Side-chain swaps in a nanobody against a DUF6894 protein

The target is a DUF6894 domain-containing protein from an unclassified Mesorhizobium, possibly just one domain of it: MPTFHFHVDNGEFNPDDEGVDLPDLDAARQEAVRAAGEMINDSKRSFWEHMTPWIMNVTDDRNRLLFTLQFAAKVPSGEALYIPRERETKNPPAEASG

The starting nanobody, numbered sequentially along its chain: QVQLQESGGGLVQAGGSLRLSCAASGSLSSFYRMGWYRQAPGKEREFVAAILLSGVTNYADSVKGRFTISRDNAKNTVYLQMNSLKPEDTAVYYCAVKRRDNPSEKYWGQGTQVTVSS

Computed backbone of the complex, before any changes:
């Protein structure tokens, strides 16, 4: 089984020297999302206090970067209105074409 | 803080079995990675086995098929079942964990001696 390393940078670099043996890249992607979700949720410090992006870089045994997960917040510098996108219809009505 | 206490070590003849226990001071669900490591005299500490919160397990090649890591969340305890023991397995065995909320730190137990006689 290939080995994947899940390095975390949450304002402090947290290397994953040992890694985890998983069957393939799809398994690595799923484990990365699960682990990131748990770690972000359990943060001892408020994510908002630091506003530092949370980053996970996943590599193979040769330190080749396979993918990156990022969780970040942006606060508008001034007034910004949120305008929701319109919901797309799955099957346009036939009468709308007329 | 995390406190870990290993037990179950001892003297056993080659081919025998032992089960190591690692009791944690808190819930196992607070740990992302729980593992066993060992150190023989004059050697560096080496990885033996790990179990992730997801249930994924990893083993060193030298113990695959002979050792099994498991956990009992109700007892806040991690186990290492060691079968078909060899003299080369003689070492102090350490439990170690990484917390979900602080993955940069590894917390270690005090160790338990395993001695396998030929």
């Amino acid at each position: 089984m290939p080995t994947f390393h899940f390095h975390v940078d949450n304002g402090e670099f947290n290397p994953d020297d040992e890694g985890v043996d998983l069957p393939d890249l799809d398994a690595a992607r799923q484990e990365a999302v699960r682990a990131a979700g748990e770690m972000i949720n359990d943060s001892k410090r408020s994510f908002w206090e630091h506003m530092t992006p949370w980053i996970m870089n996943v590599t193979d045994d040769r330190n080749r970067l396979l993918f990156t997960l990022q969780f970040a917040a942006k606060v508008p510098s001034g007034e910004a209105l949120y305008i929701p996108r319109e919901r797309e219809t799955k099957n346009p009505p036939a009468e709308a074409s007329g | 803080q995390v406190q870990l206490q290993e037990s179950g070590g001892g003297l056993v003849q080659a081919g025998g079995s032992l089960r190591l226990s690692c009791a944690a001071s808190g819930s196992l669900s607070s740990f992302y990675r729980m593992g066993w490591y060992r150190q023989a005299p004059g050697k560096e500490r080496e990885f033996v086995a790990a179990i992730l919160l997801s249930g994924v397990t990893n083993y060193a090649d030298s113990v695959k098929g002979r050792f099994t890591i498991s956990r009992d969340n109700a007892k806040n305890t991690v186990y290492l079942q060691m079968n078909s023991l060899k003299p080369e397995d003689t070492a102090v065995y350490y439990c170690a964990v990484k917390r979900r909320d602080n993955p940069s730190e590894k917390y270690w137990g005090q160790g338990t001696q395993v001695t396998v006689s030929s």

Every structure here, and every gain, loss or tie in binding, is a computed estimate rather than a measurement.

Q: What does N58K do in the nanobody's CDR2?

A: Predicted binding is about unchanged, so the starting design remains the parent. Asn58 hydrogen-bonds to the backbone of target Asp21. Lys58 instead forms a salt bridge with Asp21 and a hydrogen bond to target Thr3, but CDR3 loses contacts, which may offset the gain.

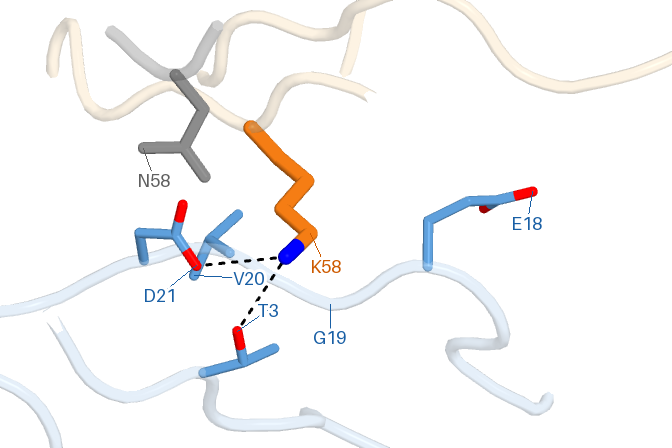
N58K near target Thr3, Val20 and Asp21, with the old side chain gray, the new one orange and target residues blue. The close-ups each come from a single predicted structure, whose polar contacts are dashed; only those that persist from model to model count as bonds in the text.

Q: What about S54A, also in CDR2?

A: This swap is expected to hurt, and the parent stays. Ser54 hydrogen-bonds to Glu31 and lies against Arg34 on the target's helix. Alanine lacks the hydroxyl, a plausible cause, though the variant cannot be placed reliably.

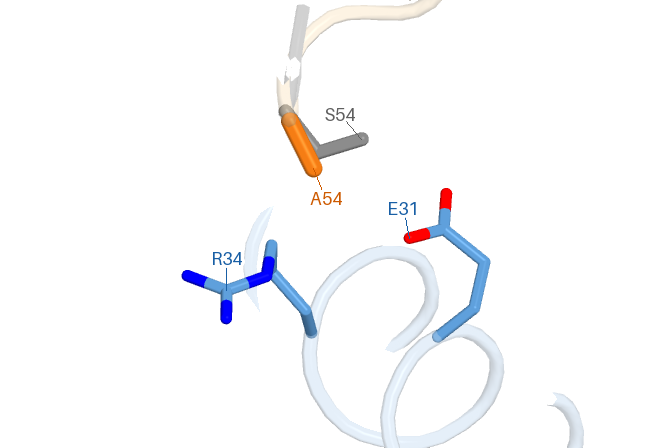
S54A beside target Glu31 and Arg34.

Q: How does S104P fare in CDR3?

A: It is a poorer predicted binder and is dropped. Ser104 hydrogen-bonds to Asn14 in a target loop, partly through its backbone. Proline has neither a hydroxyl nor a backbone NH, which may matter, but its modelled position is uncertain.

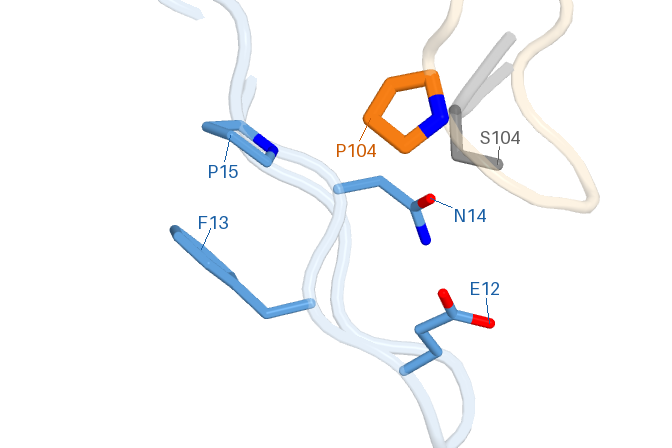
S104P near target Asn14 and Pro15.

Q: What follows from S54N/S104Q?

A: Predicted binding is much weaker, so neither is kept. Longer amides replace the serines bonded to target Glu31 and Asn14. Amides can hydrogen-bond too, so size or geometry may be the trouble, but no dependable pose emerges.

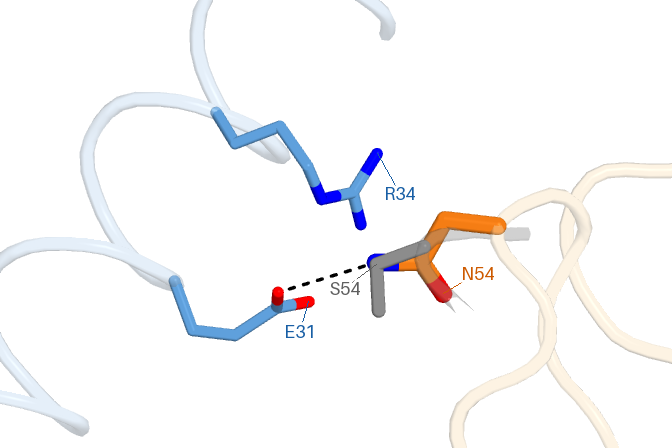
S54N beside target Glu31 and Arg34.

Q: And S104L alone?

A: Leucine is expected to hurt and is set aside. The arrangement of the complex becomes unclear. As with proline, giving up a small polar side chain beside target Asn14 may be the cost.

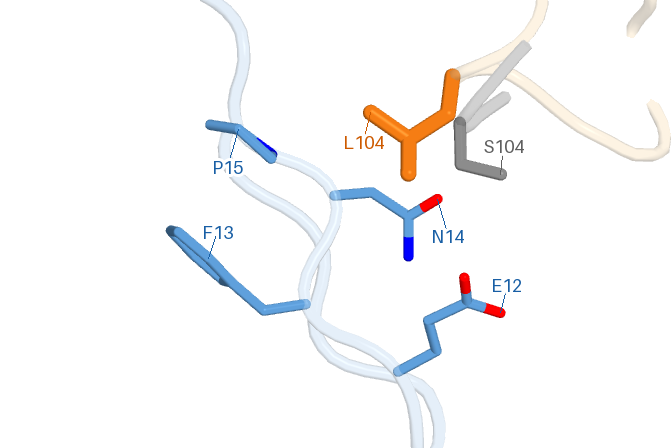
S104L near target Phe13 and Asn14.

Q: What does R33A do in CDR1?

A: It makes a far poorer predicted binder, and the parent stands. Arg33 forms a salt bridge with target Glu18 and hydrogen-bonds to the backbone of target Gly19. Alanine can do neither, and the complex no longer models convincingly, suggesting that the arginine is an anchor.

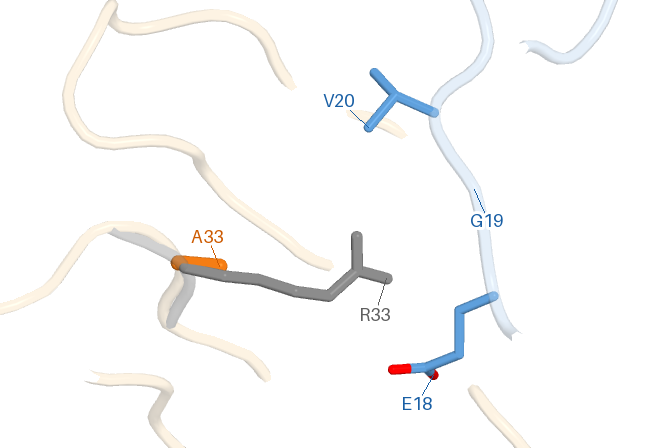
R33A laid onto the earlier design's pose, near target Glu18 and Gly19.

Q: How does the CDR3 pair D101Q/P103L fare?

A: Predicted binding is stronger, and this becomes the parent. Asp101 lay against target Asp42, acid beside acid, whereas neutral Gln101 only grazes the target. Leu103 keeps proline's contact with target Met39, and binder Lys98 gains salt bridges to target Asp17 and Glu18. Less repulsion or a better hydrophobic fit could each contribute.

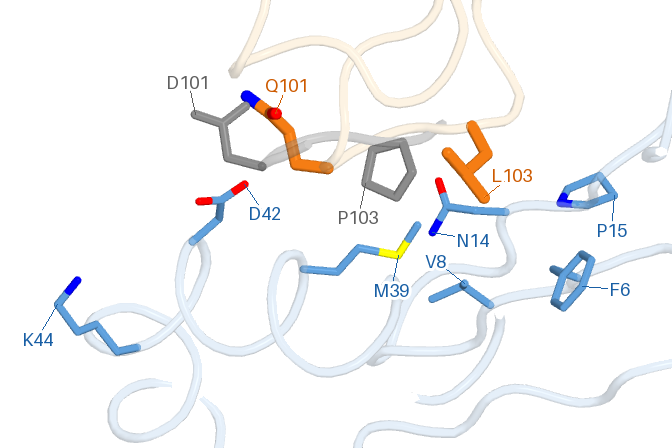
D101Q/P103L near target Val8, Asn14, Met39 and Asp42.

Q: What comes of R33T/L103V?

A: The pair is expected to hurt badly and is discarded. Threonine cannot replace the salt bridge to target Glu18, and valine has less reach toward target Met39. No trustworthy pose results, though the earlier alanine swap suggests that losing Arg33 could suffice.

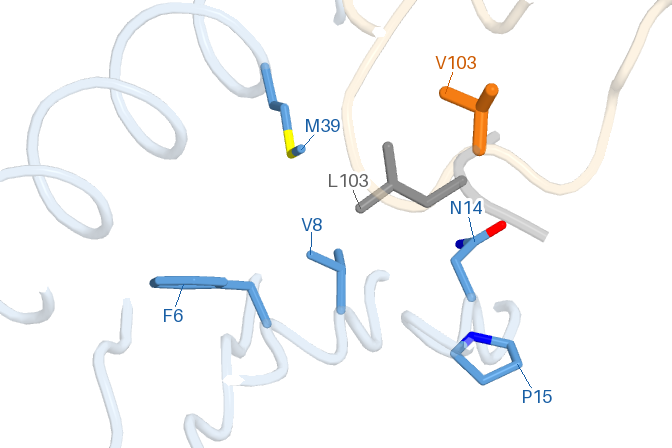
L103V near target Val8 and Met39.

Q: What is the effect of N58S/S104R?

A: Predicted binding is far weaker, so the parent is retained. Ser58 loses the hydrogen bond to target Asp21 and merely brushes it. Arg104 gains a salt bridge to target Glu12, but binder Lys98 loses its bridges to target Asp17 and Glu18. A new charge pair need not bring a net gain.

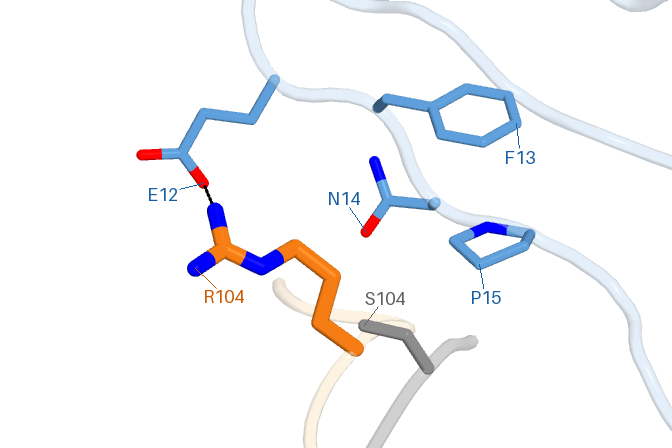
S104R near target Glu12, Phe13 and Asn14.

Q: What about L103Q/S104D?

A: This is a much poorer predicted binder, with no well-defined placement, and it is dropped. Glutamine puts a polar group where leucine met target Met39, while aspartate brings negative charge near an already acidic target loop. Either could be unfavorable.

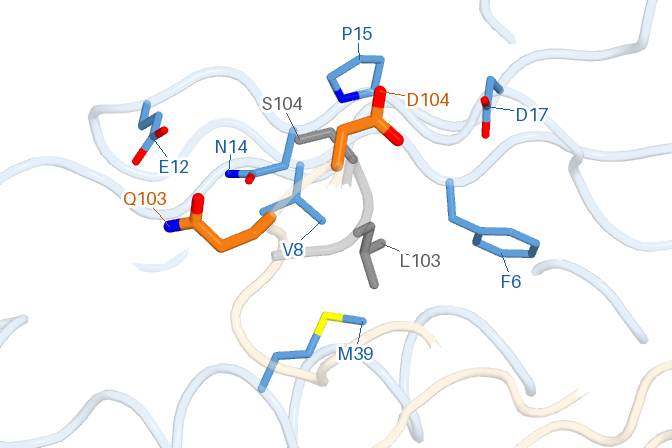
L103Q/S104D laid onto the earlier design's pose, near target Glu12, Asn14, Asp17 and Met39.

Q: How does R100P/S104D fare?

A: It is expected to hurt greatly, and the parent stays. Arg100 in CDR3 forms a salt bridge with target Asp42 and hydrogen-bonds to the backbone of target Glu38. Proline removes that charge and constrains the loop, but with Asp104 also present and the pose unresolved, the cause remains open.

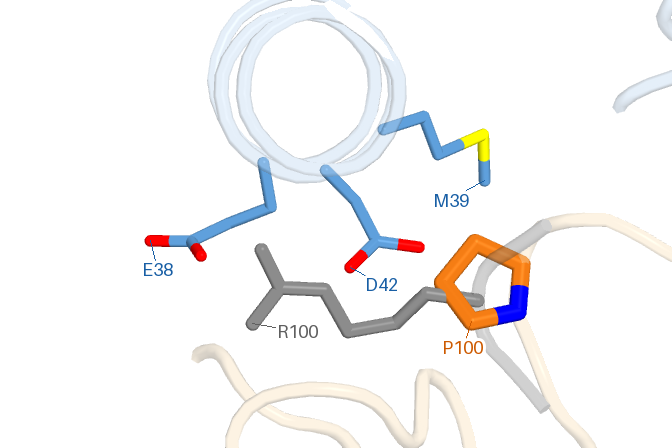
R100P near target Glu38 and Asp42.

Q: What does R100K do?

A: Lysine is expected to help, giving a new parent. It trades arginine's backbone hydrogen bond for a salt bridge to target Glu38 and keeps the bridge to target Asp42. Its flexible, charged tip seems to suit these neighboring helix acids. Binder Leu103 also gains a backbone hydrogen bond to target Asn14.

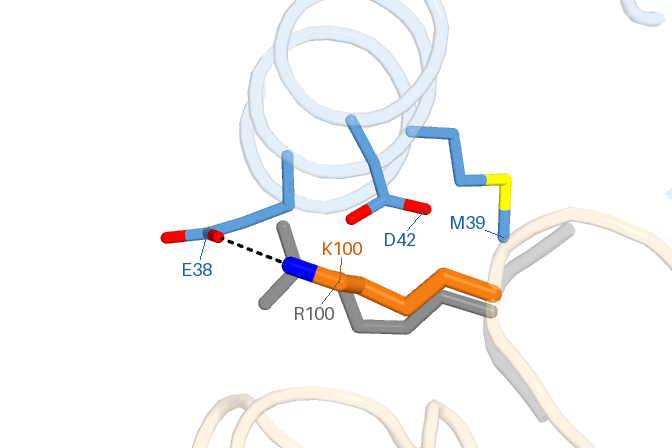
R100K near target Glu38, Met39 and Asp42.

Q: What follows from R33K/Q101D?

A: Predicted binding is weaker, and the pair is not kept. Lys33 preserves the links to target Glu18 and Gly19 but lies less snugly against Glu18. Asp101 puts like charge beside target Asp42, and binder Lys98 loses its bridge to Glu18. The swaps' separate effects are unknown.

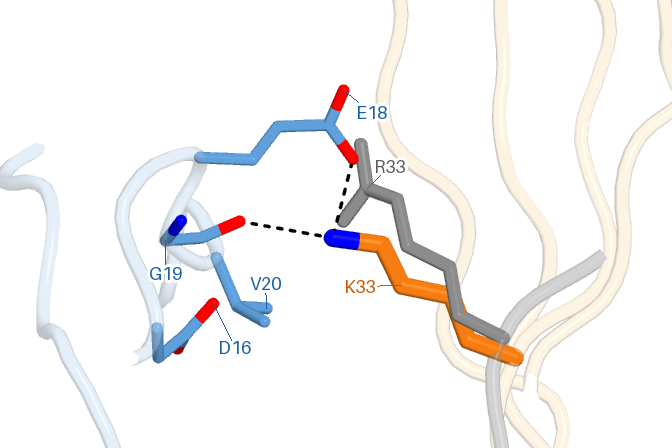
R33K near target Glu18 and Gly19.

Q: And S54H/V56L in CDR2?

A: The result is a poorer predicted binder, so the parent holds. His54 still touches target Arg34 but loses the hydrogen bond to target Glu31, while Leu56 meets target Leu22 just as valine did. The lost bond fits the earlier setbacks at position 54, though leucine may contribute.

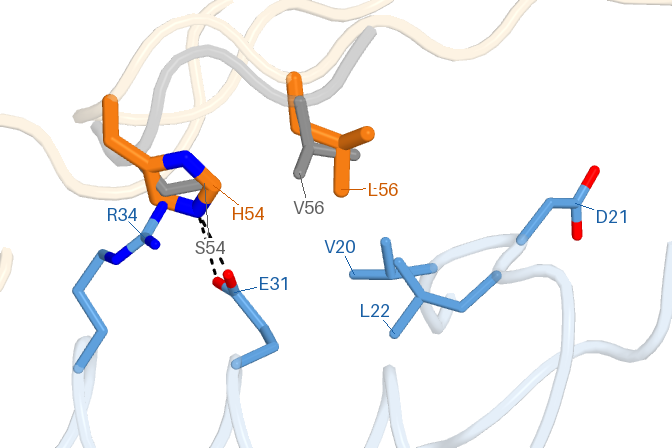
S54H/V56L near target Leu22, Glu31 and Arg34.

Q: What is the effect of N102I/K106E in CDR3?

A: These swaps are expected to hurt and are left behind. Asn102 hardly reaches the target, and Ile102 adds contact with target Asn10. Glu106, however, turns lysine's salt bridge with target Glu18 into a meeting of like charges, the likelier problem.

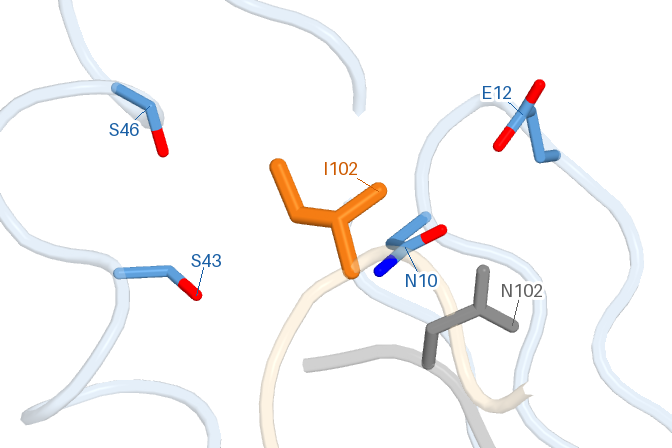
N102I near target Asn10 and Ser43, with the old binder laid onto the new pose.

Q: How does L53S/Q101D fare?

A: Predicted binding is stronger, and this becomes the parent. In CDR2, Leu53 only rested against target Glu38, whereas Ser53 hydrogen-bonds to it, a plausible benefit beside an acid. Asp101 returns to target Asp42, and binder Lys100 loses its salt bridge to that residue. Q101D has now appeared in both a gain and a loss, so its own effect is unsettled.

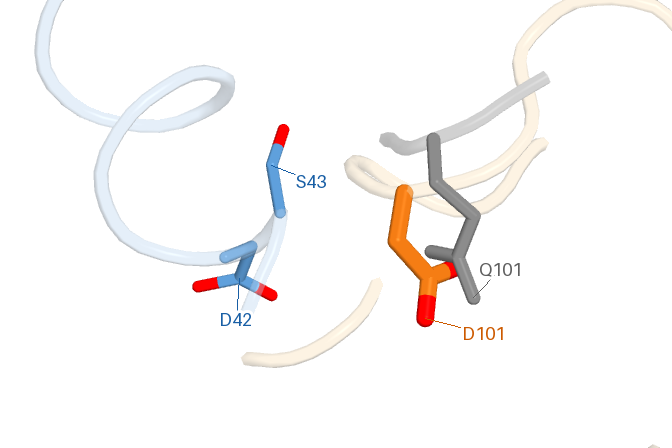
Q101D near target Asp42 and Ser43.

Q: What comes of L52I/K106T?

A: It is a far poorer predicted binder, and the parent is unchanged. Ile52 in CDR2 keeps leucine's contact with target Val20 and also touches target Glu31. Thr106 loses the salt bridge to target Glu18 and finds no steady partner, which probably weighs more.

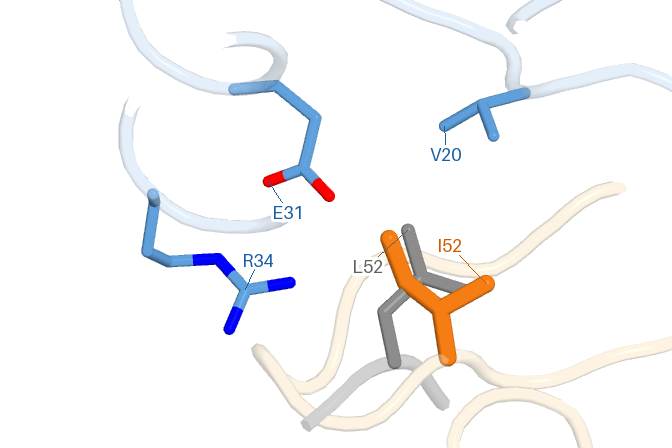
L52I near target Val20, Glu31 and Arg34.

Q: What does S30A/R33D do in CDR1?

A: Predicted binding is much weaker, so neither swap is kept. Ser30 only skims target Asp42, and Ala30 makes no lasting contact. Asp33 replaces arginine's salt bridge and backbone hydrogen bond with negative charge beside target Glu18, the probable main cost.

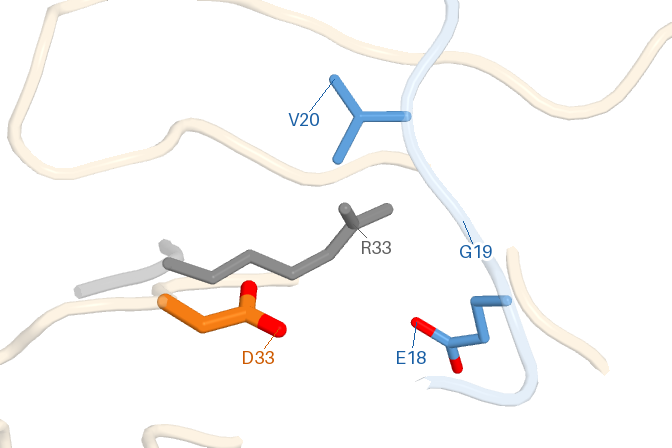
R33D near target Glu18, Gly19 and Val20.

The best design overall comes from the L53S/Q101D step. It carries L53S/R100K/P103L relative to the start, with Asp101 restored, and is a far better predicted binder with a confidently modelled interface: QVQLQESGGGLVQAGGSLRLSCAASGSLSSFYRMGWYRQAPGKEREFVAAILSSGVTNYADSVKGRFTISRDNAKNTVYLQMNSLKPEDTAVYYCAVKRKDNLSEKYWGQGTQVTVSS

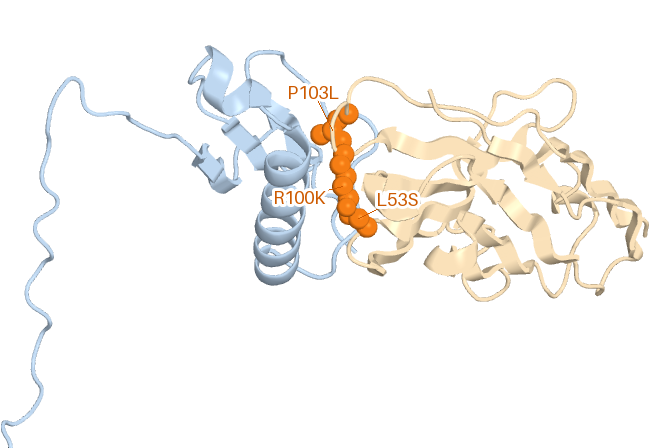
The final complex, target pale blue and binder pale orange, with side chains that differ from the start as orange spheres.

The predictions favor positive and hydrogen-bonding side chains against this acidic surface. Target Glu18 is central, held by binder Arg33, Lys106 and framework Tyr37. Along the target's helix, binder Tyr32 and Ser54 hydrogen-bond to Glu31, and Ser53 to Glu38. Lysine is favored over arginine at binder position 100, beside target Glu38 and Asp42.

Hydrophobic side chains suit the nonpolar patches: binder Leu103 meets target Val8 and Met39, Leu52 meets Val20, and Val56 meets Leu22. Binder position 58 accepts asparagine or lysine beside target Asp21.

The predictions argue against removing or reversing the positive charges at binder positions 33 and 106, and against replacing Ser54. They also favor leaving binder Ser104 alone, although its lack of a steady contact in the final model leaves the reason uncertain. Many of these preferences rest on paired swaps, so the firmest are those tested singly: keep Arg33, Ser54 and Ser104, and use Lys100.